# Tuning a nanobody against an ANTAR domain-containing protein

The target is an ANTAR domain-containing protein from Actinomycetes. Its site is mostly helical and mixes arginines with hydrophobic and small polar side chains.

Target sequence: MADTATIGILQERAVRHGETLSEQLQTALNSRVTIEQAKGVLAVTGGLSMNDAFTALRAYARSHNLMLGNVARALAERKLDPALLLPRRDHTS

Starting nanobody: QVQLQESGGGLVQAGGSLRLSCAASGNTDHINERGWYRQAPGKERELVASIFSIGVIFYADSVKGRFTISRDNAKNTVYLQMNSLKPEDTAVYYCAAADYENYDFDDYDGYPMNYWGQGTQVTVSS

A model of the two together, with the target as the first chain:
Amino acid sequence: MADTATIGILQERAVRHGETLSEQLQTALNSRVTIEQAKGVLAVTGGLSMNDAFTALRAYARSHNLMLGNVARALAERKLDPALLLPRRDHTS
Amino acid sequence: QVQLQESGGGLVQAGGSLRLSCAASGNTDHINERGWYRQAPGKERELVASIFSIGVIFYADSVKGRFTISRDNAKNTVYLQMNSLKPEDTAVYYCAAADYENYDFDDYDGYPMNYWGQGTQVTVSS
Repeated sequence: MADTATIGILQERAVRHGETLSEQLQTALNSRVTIEQAKGVLAVTGGLSMNDAFTALRAYARSHNLMLGNVARALAERKLDPALLLPRRDHTS
Repeated sequence: QVQLQESGGGLVQAGGSLRLSCAASGNTDHINERGWYRQAPGKERELVASIFSIGVIFYADSVKGRFTISRDNAKNTVYLQMNSLKPEDTAVYYCAAADYENYDFDDYDGYPMNYWGQGTQVTVSS
């Protein structure tokens, strides 16, 4: 029979693996929620459709070599001015 | 439902210029991004330049100041003007387009394009 200490170590590793996987899954879900929140901020602030809001988000992320989720989080946390992502409005034509 | 066709590739000496064209057929009213990628032998495909439906333009650092992307909506064509060409610009150049309404959310980080051309070879000799 395997000794009790060995069984305890294997059980501890399985629990830690489960927590790590759960943390990875929760991070992915939070990123998607944050991206939808950022789209909402851009849509309301700029009068954009949700499709154009997403386009603006991706264009900014690409232009600054940033991950989409990080840009979205910065918008949701009010650390990034949404006006910087909005399409230029030509008030002078 | 969108088809893309590149033209304008070829052989050019270092320091020279080429203009690539990407004609699109079909309905492009819903295309959110059009761009150019390149792939050199033994290397991964890389994004060179994009133009977004909202008017934003992106360039890779390696081509900034030398390449210009532009769009002619009347001809449904996107161009890549390549100036001051270097041997390291040698690659197959692909035009690509994305329709974000048909975009799989699970591919957010991959930036996948929905439509691709067949590619055109650009070779820059020293």

All structures and binding effects here are computed, not measured. Each mutant is compared with its parent, the best design so far.

## N32W and F52L

Binder Asn32, in CDR1, hydrogen-bonds to target Asn51 and Thr55, while Phe52, in CDR2, rests against target Thr55, Ala59 and Arg62. If both replacements are introduced, binding is predicted to weaken greatly. No reliable pose emerges; tryptophan may crowd a polar spot, or leucine may cover too little surface.

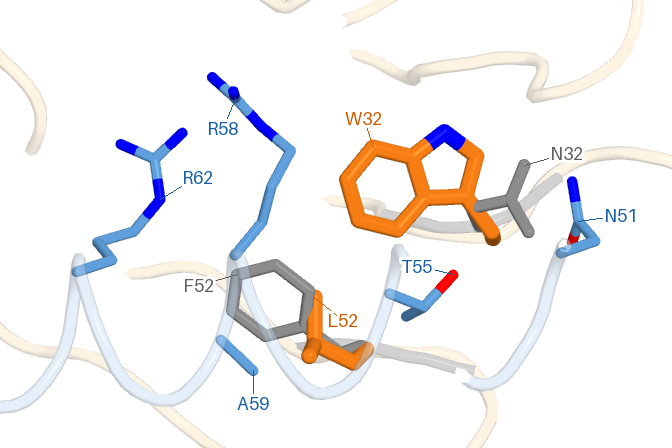
N32W and F52L near target Asn51, Thr55 and Arg62, with old side chains gray, new ones orange and target residues blue. Throughout, dashed lines are the polar contacts of just the one model drawn; the discussion ignores those that don't recur across predictions.

## F58T and F105W

Binder Phe58 (CDR2) lies against target Arg62 and Ser63, and Phe105 (CDR3) against target Arg32. With these replacements, the modelled binder appears to hold about as tightly, so the parent stays. Threonine loses target Arg62 while tryptophan adds target Ile35, possibly an even trade.

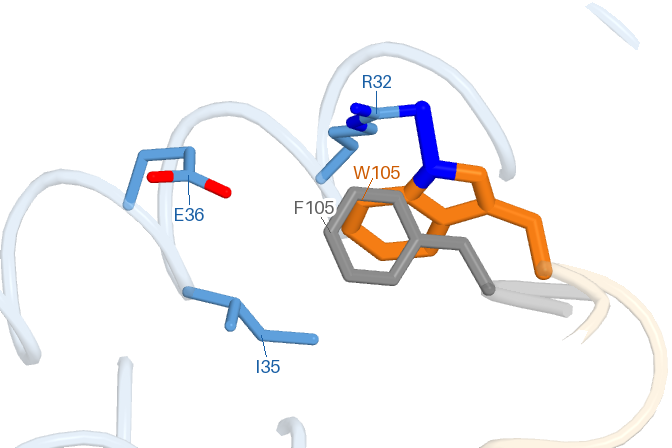
F105W near target Arg32, Ile35 and Glu36.

## Y100F and Y111L

In CDR3, Tyr100 touches target Phe54, Thr55 and Arg58. Binder Tyr111 contacts target Arg58 and Arg62, hydrogen-bonding to the former's backbone. With both replaced, the computed complex seems far more tightly bound, and this becomes the parent.

Binder Phe100 meets target Asn51 and Phe54. Binder Leu111 adds target Ala61 and Leu68, and its backbone hydrogen-bonds to both arginines. Target Arg58 also gains bonds to binder Glu33 and the Pro112 backbone. The smaller leucine may let the loop settle closer, though neither replacement is tested alone.

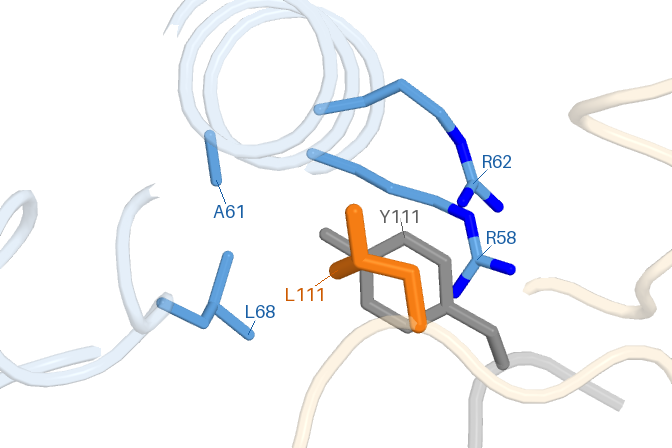
Y111L near target Arg58, Ala61, Arg62 and Leu68.

## S53N and Y108L

Binder Ser53 (CDR2) only grazes target Thr55, as Tyr108 (CDR3) does target Met67. Against the parent, this mutant loses heavily on predicted affinity. Both new side chains also make only faint contacts, leaving the loss unexplained.

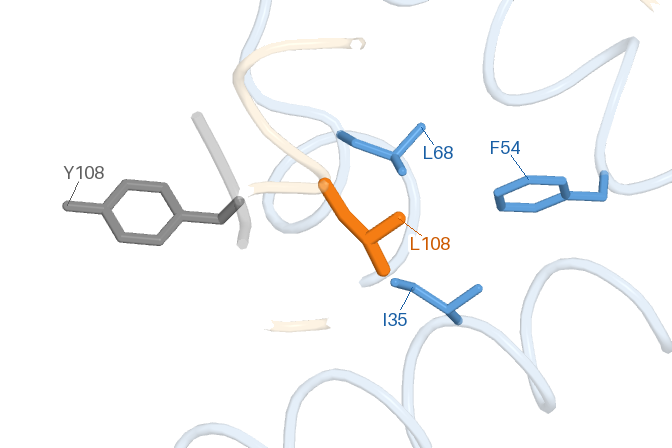
Y108L near target Ile35, Phe54 and Leu68.

## I54L, F100Y and M113D

Binder Ile54 (CDR2) nestles among target Asp52, Thr55, Ala56 and Pro87. In CDR3, Phe100 meets target Asn51 and Phe54, and Met113 skims target Arg58 and Arg62. By the model's reckoning, this mutant is a far weaker binder. It has no dependable pose; a reshaped CDR2 contact or a poorly accommodated charge could be responsible.

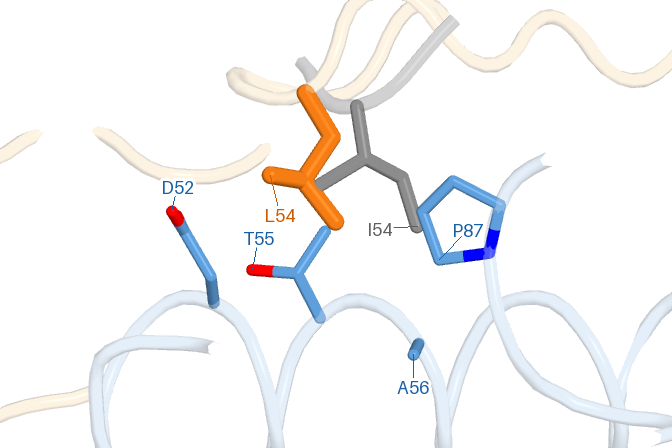
I54L near target Asp52, Thr55, Ala56 and Pro87.

## E33P and F58I

Binder Glu33 (CDR1) forms salt bridges with target Arg58 and Arg62, and binder Phe58 covers target Arg62 and Ser63. Predicted binding after these replacements is much weaker. The pose is uncertain, plausibly because proline removes the charge pairing and constrains the backbone.

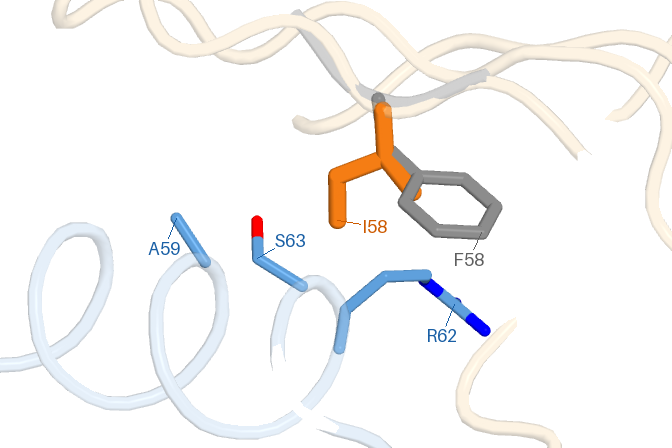
F58I near target Ala59, Arg62 and Ser63.

## V56N and G110L

Binder Val56 (CDR2) touches target Ala59, while Gly110 (CDR3) has no lasting contact. If both are replaced, binding is expected to improve, and the pair is carried forward. Asparagine keeps target Ala59 and leucine merely brushes target Arg62, so the contacts do not explain the gain.

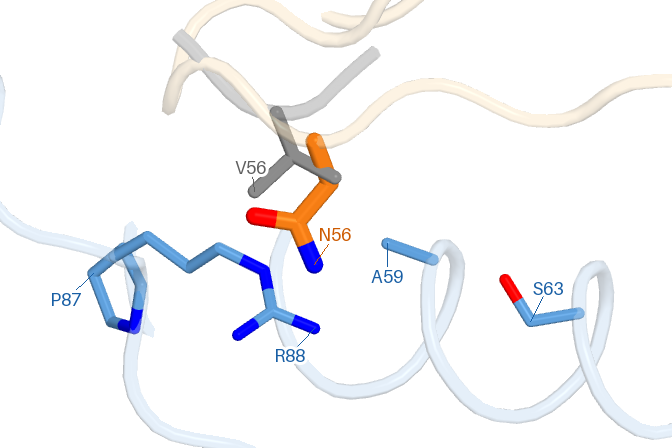
V56N near target Ala59, Ser63 and Pro87.

## F58Y and F105Y

Binder Phe58 still covers target Arg62 and Ser63, whereas binder Phe105 now lacks a steady partner. With two tyrosines, the modelled binder appears to hold about as tightly, and the parent stays. Binder Tyr58 preserves the ring's contacts. Binder Tyr105 reaches target Arg32 and Ile35 and hydrogen-bonds to Glu36, perhaps only repaying the cost of shedding water.

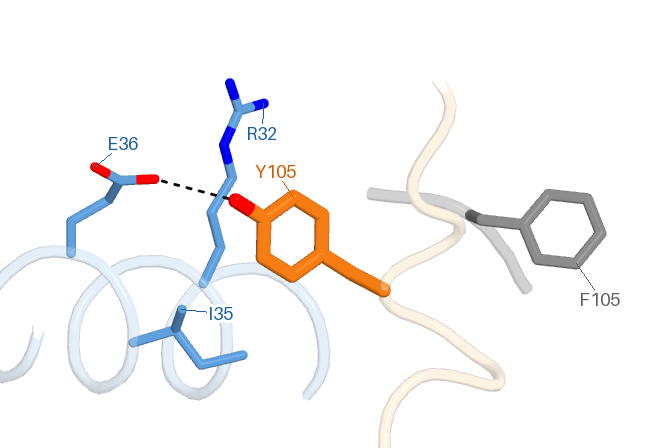
F105Y near target Arg32, Ile35 and Glu36.

## A98F, F100Y and Y108L

In CDR3, Ala98 grazes target Arg58, Phe100 touches target Asn51, and Tyr108 now lies against target Ile35 and Leu68. With all three replaced, the computed complex seems more tightly bound, giving a new parent.

Binder Phe98 covers target Phe54 and Arg58. Binder Tyr100 hydrogen-bonds to target Glu36 and contacts Lys39 and Phe54, while binder Leu108 fits against target Arg32, Ile35 and Leu68. Fuller hydrophobic packing probably helps. F100Y and Y108L both appeared in losing mutants, so their value may depend on their neighbours.

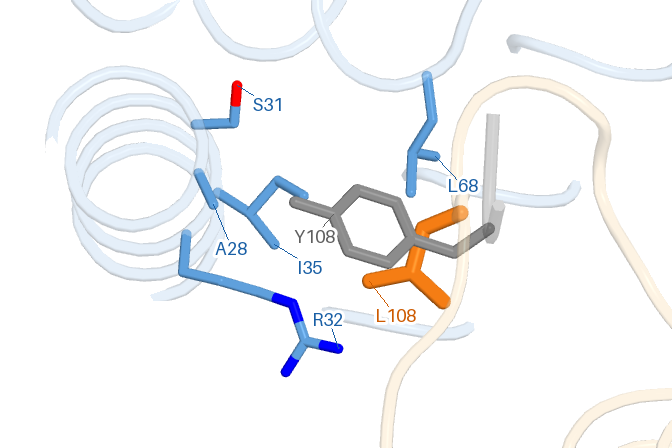
Y108L near target Arg32, Ile35 and Leu68.

## F98L and D109L

Binder Phe98 covers target Phe54 and Arg58; Asp109 (CDR3) touches target Met67 and hydrogen-bonds to the target's Gly69 backbone. This mutant loses by a wide margin on predicted affinity. The leucines keep the packing partners, but the hydrogen bond disappears and binder Leu111 leaves target Ala61 and Arg62. Aspartate may help anchor the loop.

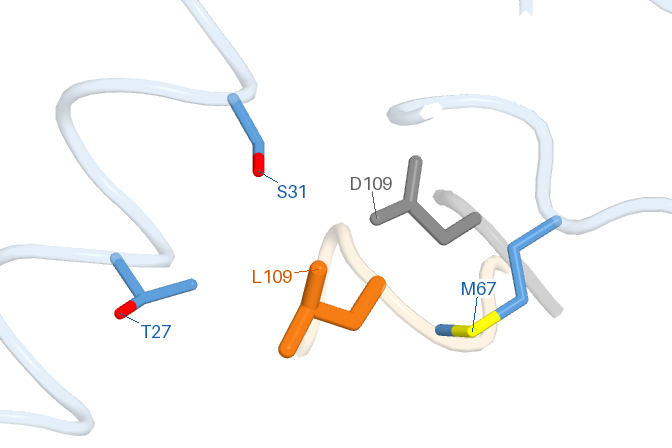
D109L near target Thr27, Ser31 and Met67.

## F58N and Y100V

Binder Phe58 rests on target Arg62, and binder Tyr100 engages target Glu36, Lys39 and Phe54. The model rates this mutant a much weaker binder. Asparagine touches target Ser63 instead, valine retains only target Phe54, and CDR1 loses its bonds to target Asn51. Both side chains may be too short to replace rings.

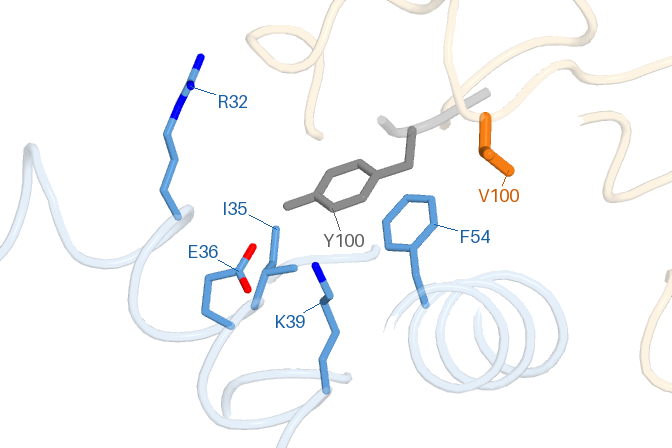
Y100V near target Glu36, Lys39 and Phe54.

## L108D and P112Y

Binder Leu108 contacts target Arg32, Ile35 and Leu68, and the backbone of Pro112 (CDR3) bonds to target Arg58. Computed binding after these replacements is far weaker. Tyrosine keeps the backbone bond, but the pose shifts and aspartate bonds to the backbone of target Leu68 and Gly69. A charge probably suits leucine's hydrophobic patch poorly.

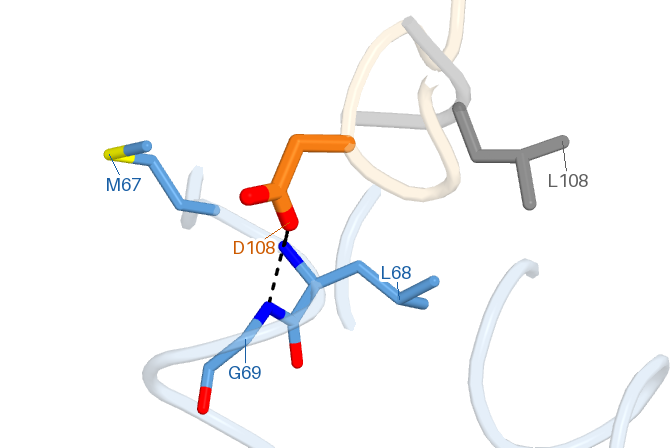
L108D near target Met67, Leu68 and Gly69.

## N32S and P112K

Binder Asn32 bonds to target Asn51 and Thr55 and touches Phe54; binder Pro112 bonds to target Arg58. If both are replaced, binding is predicted to weaken. Those hydrogen bonds survive, but serine misses target Phe54 and binder Asp109 loses its contacts. Lysine may also be unwelcome beside the target's arginines.

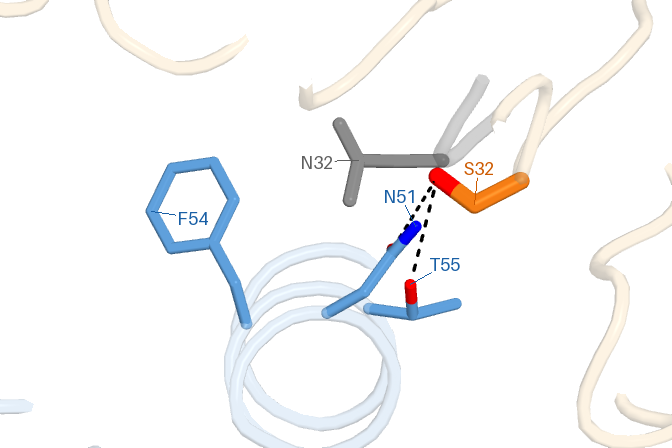
N32S near target Asn51, Phe54 and Thr55.

## F52Y, L108D and D109F

Binder Phe52 spans target Thr55, Arg58, Ala59 and Arg62, while binder Leu108 and Asp109 hold the region around target Ile35 and Leu68. With these replacements, the modelled binder appears to hold far less tightly. Tyrosine hydrogen-bonds to target Arg62, but both CDR3 positions disengage, which likely outweighs that bond.

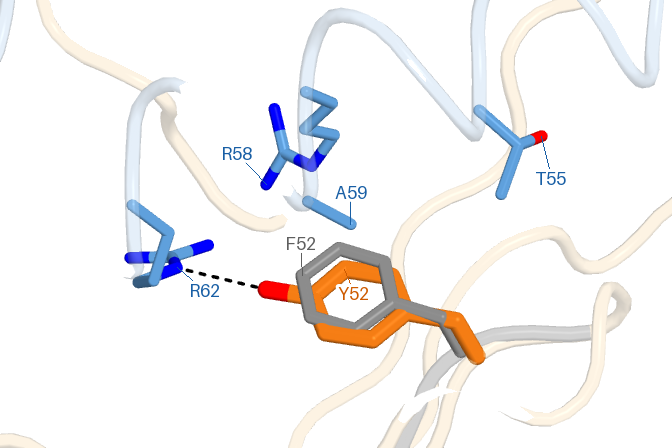
F52Y near target Thr55, Arg58, Ala59 and Arg62.

## F58N and L108I

Binder Phe58 meets target Arg62, and binder Leu108 meets target Arg32, Ile35 and Leu68. With both replaced, the computed complex seems much more loosely bound. Asparagine again trades target Arg62 for Ser63, and isoleucine keeps only target Ile35. Shape may matter as well as hydrophobicity, although the missing ring could also explain the loss.

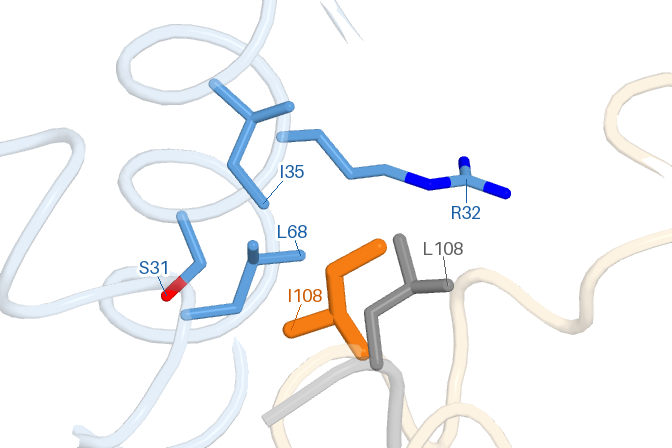
L108I near target Arg32, Ile35 and Leu68.

## E33W and F105Y

Binder Glu33 pairs with target Arg58 and Arg62, while binder Phe105 skims target Arg32. This mutant falls far behind the parent on predicted affinity, with no trustworthy pose. Since F105Y was tolerated earlier, losing the salt bridges is the likelier cause.

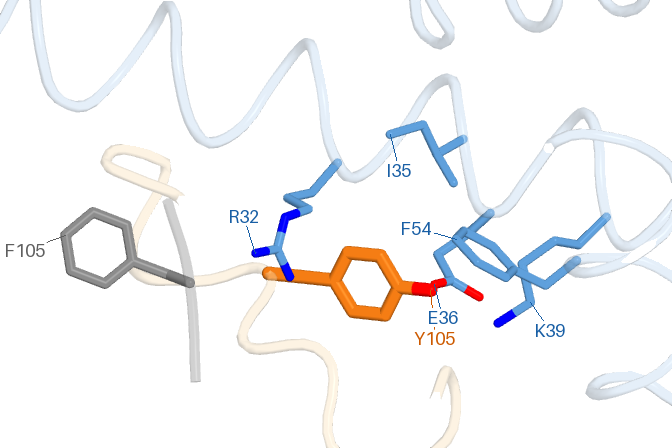
F105Y near target Arg32, Ile35 and Glu36.

## F98L and L111N

Binder Phe98 covers target Phe54 and Arg58, and binder Leu111 sits among target Arg58, Ala61, Arg62 and Leu68. By the model's reckoning, this mutant binds far more weakly. Binder Leu98 keeps both partners, but Asn111 makes no lasting contact, suggesting that this niche prefers a nonpolar side chain. F98L, common to two losses, may contribute too.

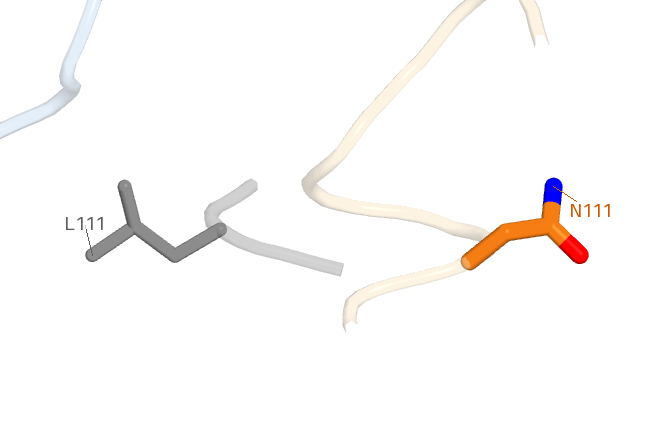
L111N, with no target residue close enough to be drawn.

## What this target wants from a binder

The best design carries V56N, A98F, Y108L, G110L and Y111L, with Tyr100 restored, and is predicted to bind far better than the start.

Final sequence: QVQLQESGGGLVQAGGSLRLSCAASGNTDHINERGWYRQAPGKERELVASIFSIGNIFYADSVKGRFTISRDNAKNTVYLQMNSLKPEDTAVYYCAAFDYENYDFDDLDLLPMNYWGQGTQVTVSS

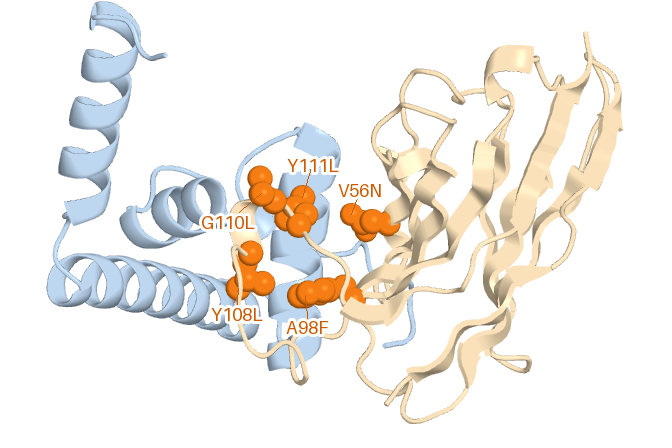
The final complex, with the target pale blue, the binder pale orange and side chains differing from the start as orange spheres.

The predictions favor surrounding target Arg58 and Arg62. The binder offers their charged tips Glu33 and the backbone at 111 and 112, and packs against them with aromatic rings at 52, 58 and 98. They also favor binder leucines at 108 and 111 beside target Leu68, and Ile54 beside target Ala56. Hydrogen bonds complete the interface: binder Asn32 to target Asn51 and Thr55, binder Tyr100 to target Glu36, and binder Asp109 to the target's Gly69 backbone.

The predictions argue against removing the binder's acids at 33 and 109, placing polar side chains at 108 or 111, or putting asparagine at 58. Extra contacts at 105 bring no evident gain. Because every mutant combines replacements, each single-position preference remains an inference.